# Reshaping a minibinder against a Leucobacter DUF2017 protein

The target is a DUF2017 family protein from Leucobacter, or possibly one domain of it. Its site is mostly helical and joins two stretches far apart in sequence, one with small hydrophobic residues flanked by acids, the other with a tryptophan.

Target sequence: MTTERLQRLRSEARLERDTILEHRMRDGEDPAVAVAEVPDVDELVVLALRDEMLEDRGRLAEFGLARLAARSGGPDAREHRRNADRVEFELLREIAAGVPELTLAVWRVSHDLDVD

Starting minibinder, 94 residues: SKKRRIKLRYARKFIKIARSALRYYQQGDPTLAKQIAEYLKEKVEQLIKFYTEEESEEMLELIDEIIEGIEEGDDEKVVRATRRLIRVLERILE

Structure prediction before any mutation:
Amino acid sequence: MTTERLQRLRSEARLERDTILEHRMRDGEDPAVAVAEVPDVDELVVLALRDEMLEDRGRLAEFGLARLAARSGGPDAREHRRNADRVEFELLREIAAGVPELTLAVWRVSHDLDVD
Amino acid sequence: SKKRRIKLRYARKFIKIARSALRYYQQGDPTLAKQIAEYLKEKVEQLIKFYTEEESEEMLELIDEIIEGIEEGDDEKVVRATRRLIRVLERILE
Repeated sequence: MTTERLQRLRSEARLERDTILEHRMRDGEDPAVAVAEVPDVDELVVLALRDEMLEDRGRLAEFGLARLAARSGGPDAREHRRNADRVEFELLREIAAGVPELTLAVWRVSHDLDVD
Repeated sequence: SKKRRIKLRYARKFIKIARSALRYYQQGDPTLAKQIAEYLKEKVEQLIKFYTEEESEEMLELIDEIIEGIEEGDDEKVVRATRRLIRVLERILE
């Protein structure tokens, strides 16, 4: 990953983050909660890289459906969550290995994952 | 209440973050452990209005002790401050 590409990803993530925060505040969410819950700029970069890797491998739609199934409350929701979290954890490790500057952001994204 | 639900949800998250900082410290990564503890401090400060003044002062003092212990390489201080912080958070969850 080049410094220029990382800077471009950060600029795009900053715009995305600002848009998300504005939307949440217009919907009446407490600003302190919005700031704490919305991913930071580098976390959004990590998520964008994760999605790019999934897309390159033809698995983005599959991952999205697994995440939706995990949240459905259905009989297999926990299994879907574990499978999606395992896939995500592996991708996140690849990102940290390839882009050391994102190591803390990778940790921030991954600390809520349910992995064995 | 909605305010209480947020308070409890984040108290659980603070416990997980504190445990992670201790784990990385004990695994020999004090740099990442310190960064995680500093992240925890930032989160507590962002959500400070959901806790009493006594709760927030106690949490922040203990996080500062964790950070200081990591900087000093004082294993007992890191473990003790982390356990005390978790106890404070568990009391909030009661």

The binder's first two helices reach both the target's Asp30 to Glu37 stretch and the surface around its Trp107. Every structure and outcome here comes from a predictive model, so real binding may differ. Each design is made from, and compared with, the best design so far, and all changes are in the binder.

## Serine 20 to valine

Changing serine 20 to valine, in the first helix, gives an inferior design by the score. The serine rests against the target's Trp107 and hydrogen-bonds to it. Valine touches Trp107 and nearby His111, but the bond disappears and the binder's Ile17 leaves the tryptophan. A branched side chain may be too bulky here.

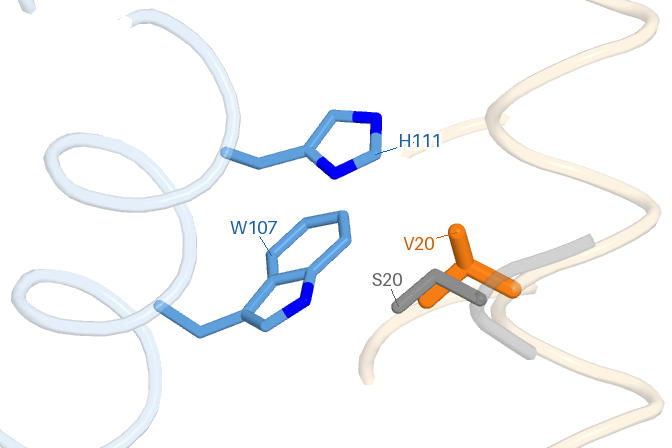
Serine 20 (gray) to valine (orange), with the target's Trp107 and His111 in blue. The close-ups each come from a single predicted structure, whose polar contacts are dashed; the text goes by what most predictions agree on, which may be fewer bonds.

## Glutamine 46 to glutamate

With glutamine 46 changed to glutamate, in the second helix, the design scores as inferior. Glutamine lies against the target's Val35, whereas glutamate only grazes Ala32, Val35 and Ala36. The binder's Tyr10 also loses its hydrogen bond to the target's Glu37. Charge probably suits this nonpolar patch poorly.

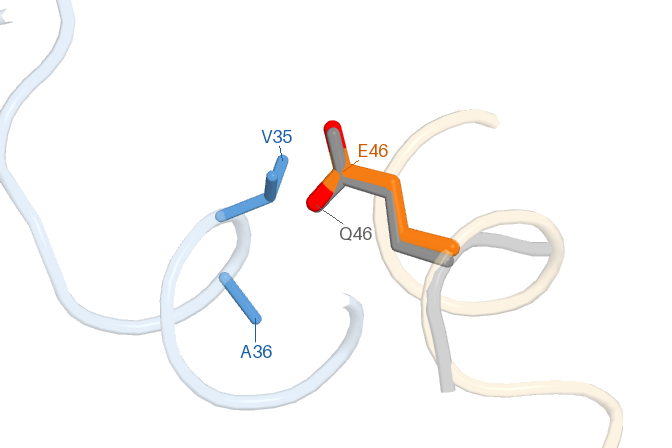
Glutamine 46 to glutamate, beside the target's Val35 and Ala36.

## Isoleucine 36 to methionine

Isoleucine 36 to methionine is inferior by the score. Both side chains reach the target's Trp107 from the second helix, but with methionine the binder's Ile17 and Ser20 lose the ring while its Leu32 gains it. The longer, flexible chain seems to disturb the fit around the tryptophan.

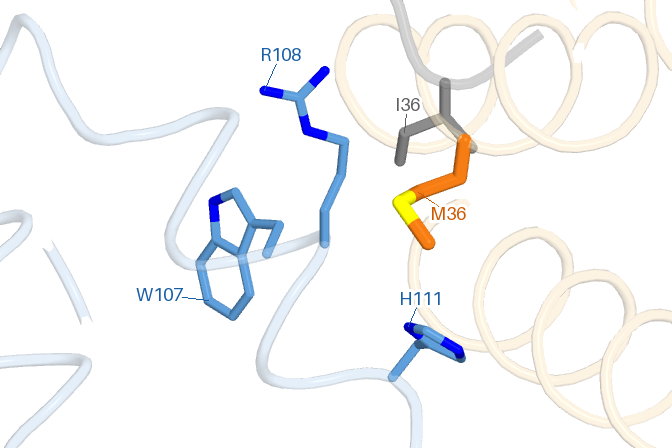
Isoleucine 36 to methionine, with the target's Trp107, Arg108 and His111.

## Glutamine 35 to lysine, lysine 43 to arginine, phenylalanine 50 to proline

Together, these three second-helix changes score as far inferior. The original residues respectively touch the target's Leu104, hydrogen-bond to its Ala36 backbone and cover its Val33. The new design cannot be placed reliably on the target. Proline tends to break helices, making it a suspect, but no change is tested alone.

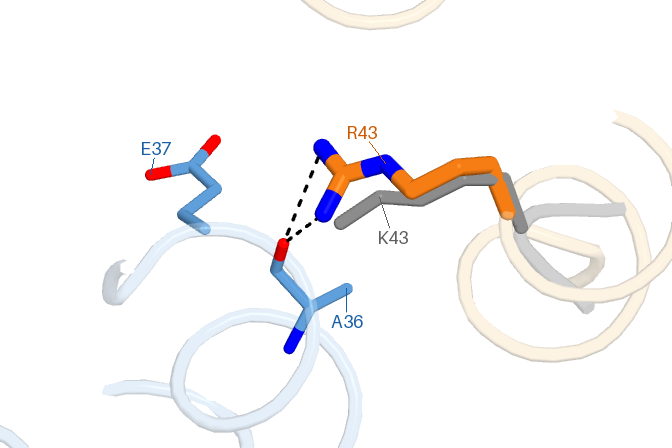
Lysine 43 to arginine, near the target's Ala36 and Glu37.

## Tyrosine 24 to threonine

Tyrosine 24 to threonine leaves the score about level. The first-helix tyrosine leans on the target's Trp107, while threonine makes no lasting contact, and the binder's Ser20 loses its hydrogen bond to that ring. Neither interaction appears essential, though the change is not kept.

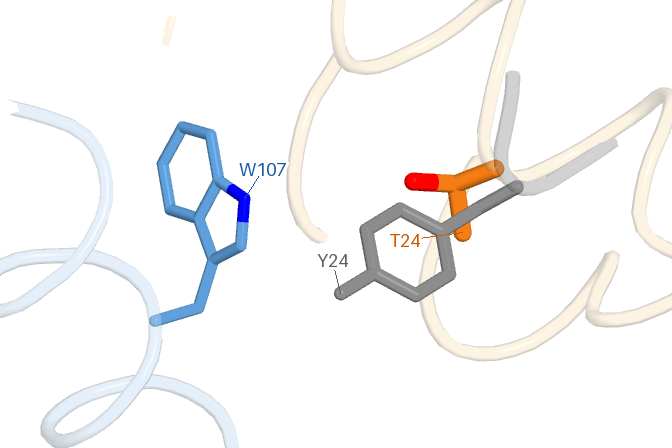
Tyrosine 24 to threonine, beside the target's Trp107.

## Lysine 49 to tyrosine

The score marks lysine 49 to tyrosine as inferior. From the second helix, lysine forms a salt bridge with Asp30 in a target loop. Tyrosine merely brushes that aspartate, so losing the charge pair is the likely cost.

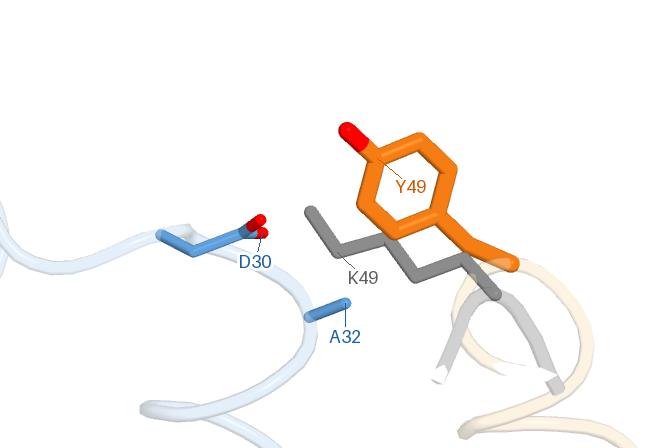
Lysine 49 to tyrosine, with the target's Asp30 and Ala32.

## Lysine 13 to phenylalanine

Changing lysine 13 to phenylalanine, in the first helix, yields an inferior score. Neither side chain holds a consistent contact with the target, so the contacts leave this result unexplained.

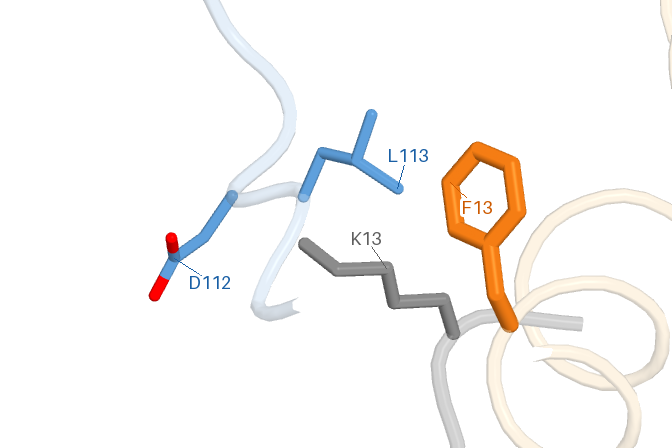
Lysine 13 to phenylalanine, with the target's Asp112 and Leu113.

## Lysine 43 to tryptophan, leucine 47 to glycine, phenylalanine 50 to isoleucine

This combination is far inferior by the score, and the model finds no dependable placement for it. It alters the residues meeting the target's Ala36 and Val33 all at once. Tryptophan may crowd the surface, glycine removes leucine's packing and can loosen a helix, and isoleucine offers less cover than phenylalanine, but their effects cannot be separated.

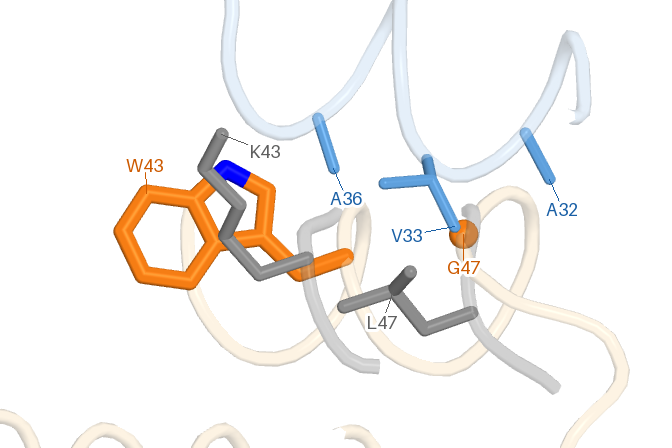
Lysine 43 to tryptophan and leucine 47 to glycine, laid onto the earlier design's pose beside the target's Ala32, Val33 and Ala36.

## Tyrosine 39 to glutamate

Tyrosine 39 to glutamate produces a design that scores as inferior. The tyrosine, in the second helix, lies across the target's Trp107 and Arg108. Glutamate makes a salt bridge with the arginine but gives up the tryptophan, suggesting that broad aromatic packing is worth more here than a charge pair.

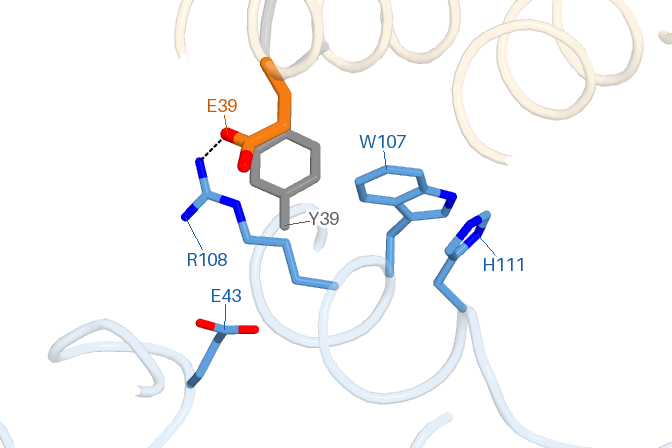
Tyrosine 39 to glutamate, among the target's Glu43, Trp107, Arg108 and His111.

## Lysine 16 to arginine, tyrosine 24 to phenylalanine, tyrosine 39 to phenylalanine

These changes together score about the same as the best design so far and are set aside. In the first helix, Lys16 only skims the target's His111, while arginine forms a salt bridge with its Asp112. Both phenylalanines preserve the tyrosines' packing, so the hydroxyls look dispensable, although opposing effects could cancel.

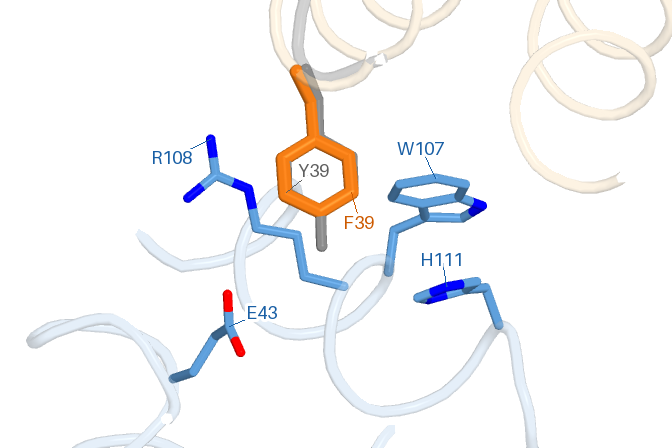
Tyrosine 39 to phenylalanine, among the target's Glu43, Trp107, Arg108 and His111.

## Arginine 9 to histidine, lysine 16 to serine, leucine 47 to phenylalanine

The score is essentially unchanged by this trio, which is not retained. Histidine drops arginine's salt bridge to the target's Glu37, serine hydrogen-bonds to its His111, and phenylalanine takes over leucine's contact with its Ala36. The binder's Leu32 picks up the target's Thr103, while the binder's Phe50 leaves the target's Val33. Gains and losses may balance.

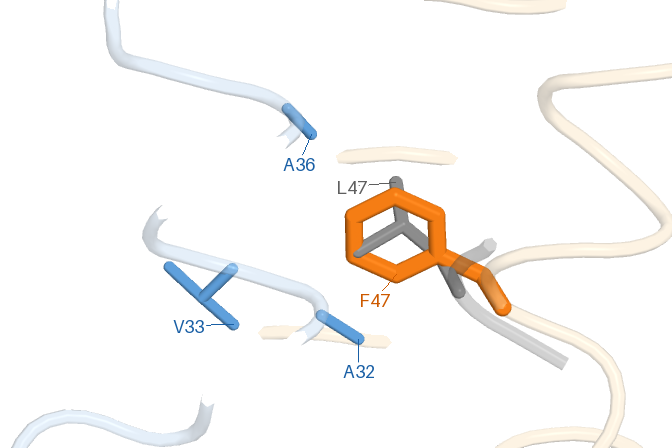
Leucine 47 to phenylalanine, facing the target's Ala32, Val33 and Ala36.

## Glutamine 46 to valine

Glutamine 46 to valine is superior by the score and becomes the best design so far. Valine keeps glutamine's contact with the target's Val35 and adds its Ala32. Given the result with glutamate, this patch appears to prefer a compact hydrophobic partner to a polar or charged one.

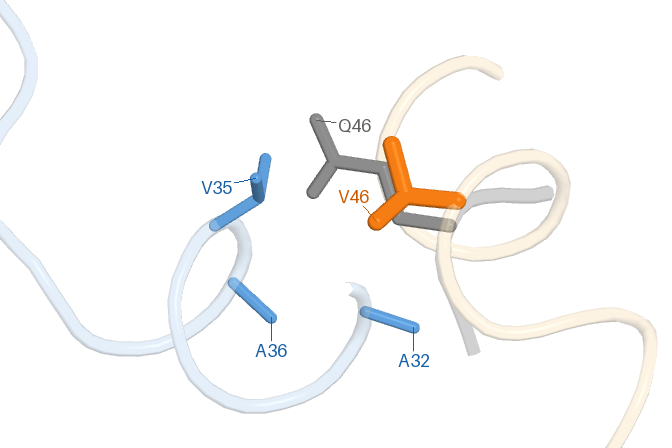
Glutamine 46 to valine, against the target's Ala32, Val35 and Ala36.

## Arginine 9 to lysine, tyrosine 10 to phenylalanine, tyrosine 24 to lysine

These first-helix changes give a superior score, and all three are carried forward. Lys9 preserves the salt bridge to the target's Glu37. Phe10 still sits against the target's Ala36 and Glu37, without tyrosine's hydrogen bond. Lys24 hardly reaches the target's Trp107, and the binder's Ser20 stops hydrogen-bonding to it. These losses do not explain the improvement, and no single change can take the credit.

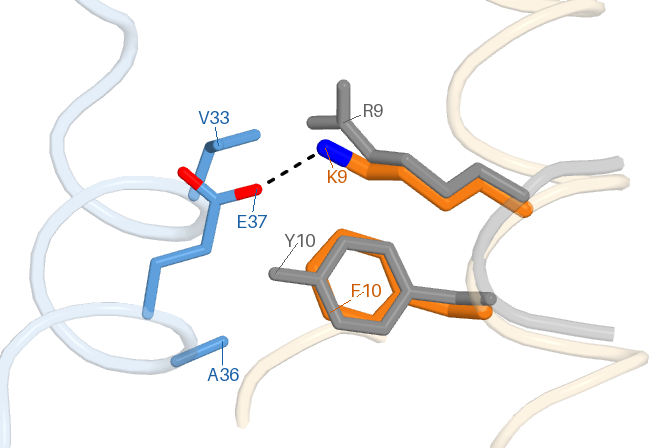
Tyrosine 10 to phenylalanine and arginine 9 to lysine, with the target's Val33, Ala36 and Glu37.

## Serine 20 to glycine

With serine 20 changed to glycine, the design is superior by the score and becomes the best design so far. Serine, by now without its hydrogen bond, still presses on the target's Trp107; glycine scarcely touches it. The binder's Lys16 gains a salt bridge to the target's Asp112. Removing the side chain may let the helix settle closer, which would also fit the result with bulkier valine.

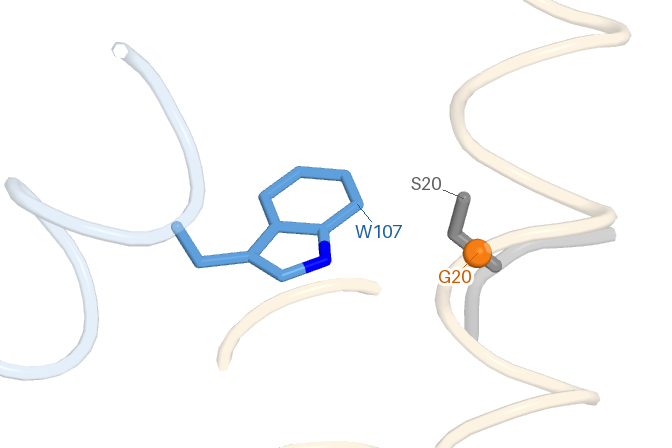
Serine 20 to glycine, next to the target's Trp107.

## Lysine 9 to arginine, glutamine 27 to methionine, leucine 32 to valine

By the score, this set is far inferior. Arginine retains the salt bridge to the target's Glu37, and position 27 makes no persistent contact either way. In the second helix, Leu32 now packs against the target's Thr103 and Leu104, and the shorter valine loses both. That loss is a plausible cause, but it is not tested separately.

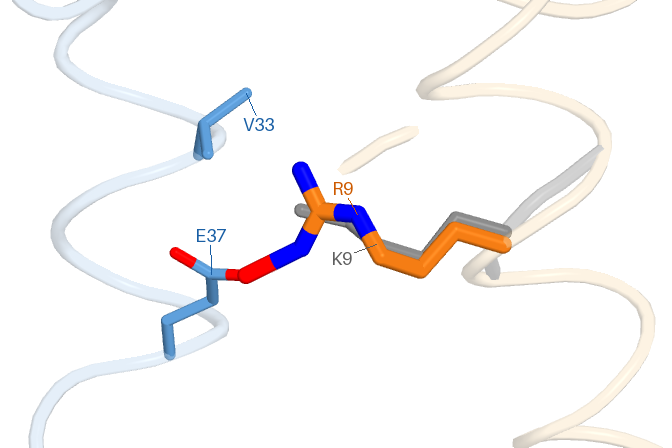
Lysine 9 to arginine, near the target's Val33 and Glu37.

## Isoleucine 6 to phenylalanine

Isoleucine 6 to phenylalanine scores about even and is not adopted. Either side chain covers the target's Val33 from the first helix, and with the change the binder's Phe10 touches that valine too. The extra bulk seems tolerated without adding much.

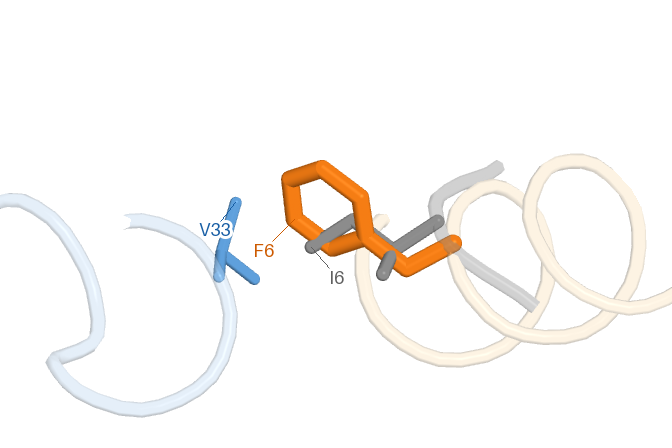
Isoleucine 6 to phenylalanine, against the target's Val33.

## What this target wants from a binder

The best design overall carries arginine 9 to lysine, tyrosine 10 to phenylalanine, serine 20 to glycine, tyrosine 24 to lysine and glutamine 46 to valine. It is far superior to the start by the score, and its interface is predicted with confidence.

Final sequence: SKKRRIKLKFARKFIKIARGALRKYQQGDPTLAKQIAEYLKEKVEVLIKFYTEEESEEMLELIDEIIEGIEEGDDEKVVRATRRLIRVLERILE

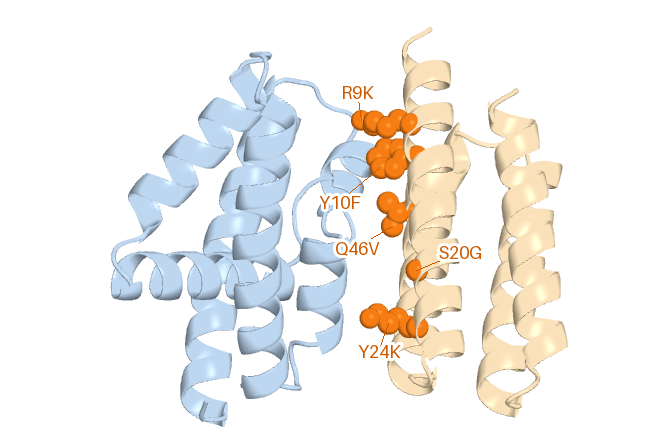
The final complex, with the target pale blue, the binder pale orange and side chains that differ from the start as orange spheres.

The predictions favor hydrophobic cover on both parts of the site. The binder's Ile6, Phe10, Val46, Leu47 and Phe50 cover the target's Ala32, Val33, Val35 and Ala36, with position 46 best kept compact and nonpolar. The target's Trp107 is met by the binder's Ile17, Ile36 and an aromatic ring at 39, with minimal bulk at 20. The binder's Leu32 and Gln35 extend that contact to the target's Leu104.

Polar contacts complete the modelled interface. The binder's Lys9, Lys16 and Lys49 pair with the target's Glu37, Asp112 and Asp30 respectively, and its Lys43 hydrogen-bonds to the target's Ala36 backbone.

In the binder, the predictions argue against glutamate at 39 or 46, valine at 20, methionine at 36, phenylalanine at 13 and tyrosine at 49. Shortening Leu32 or putting proline or glycine into the second helix also looks risky, though that evidence comes only from combined changes.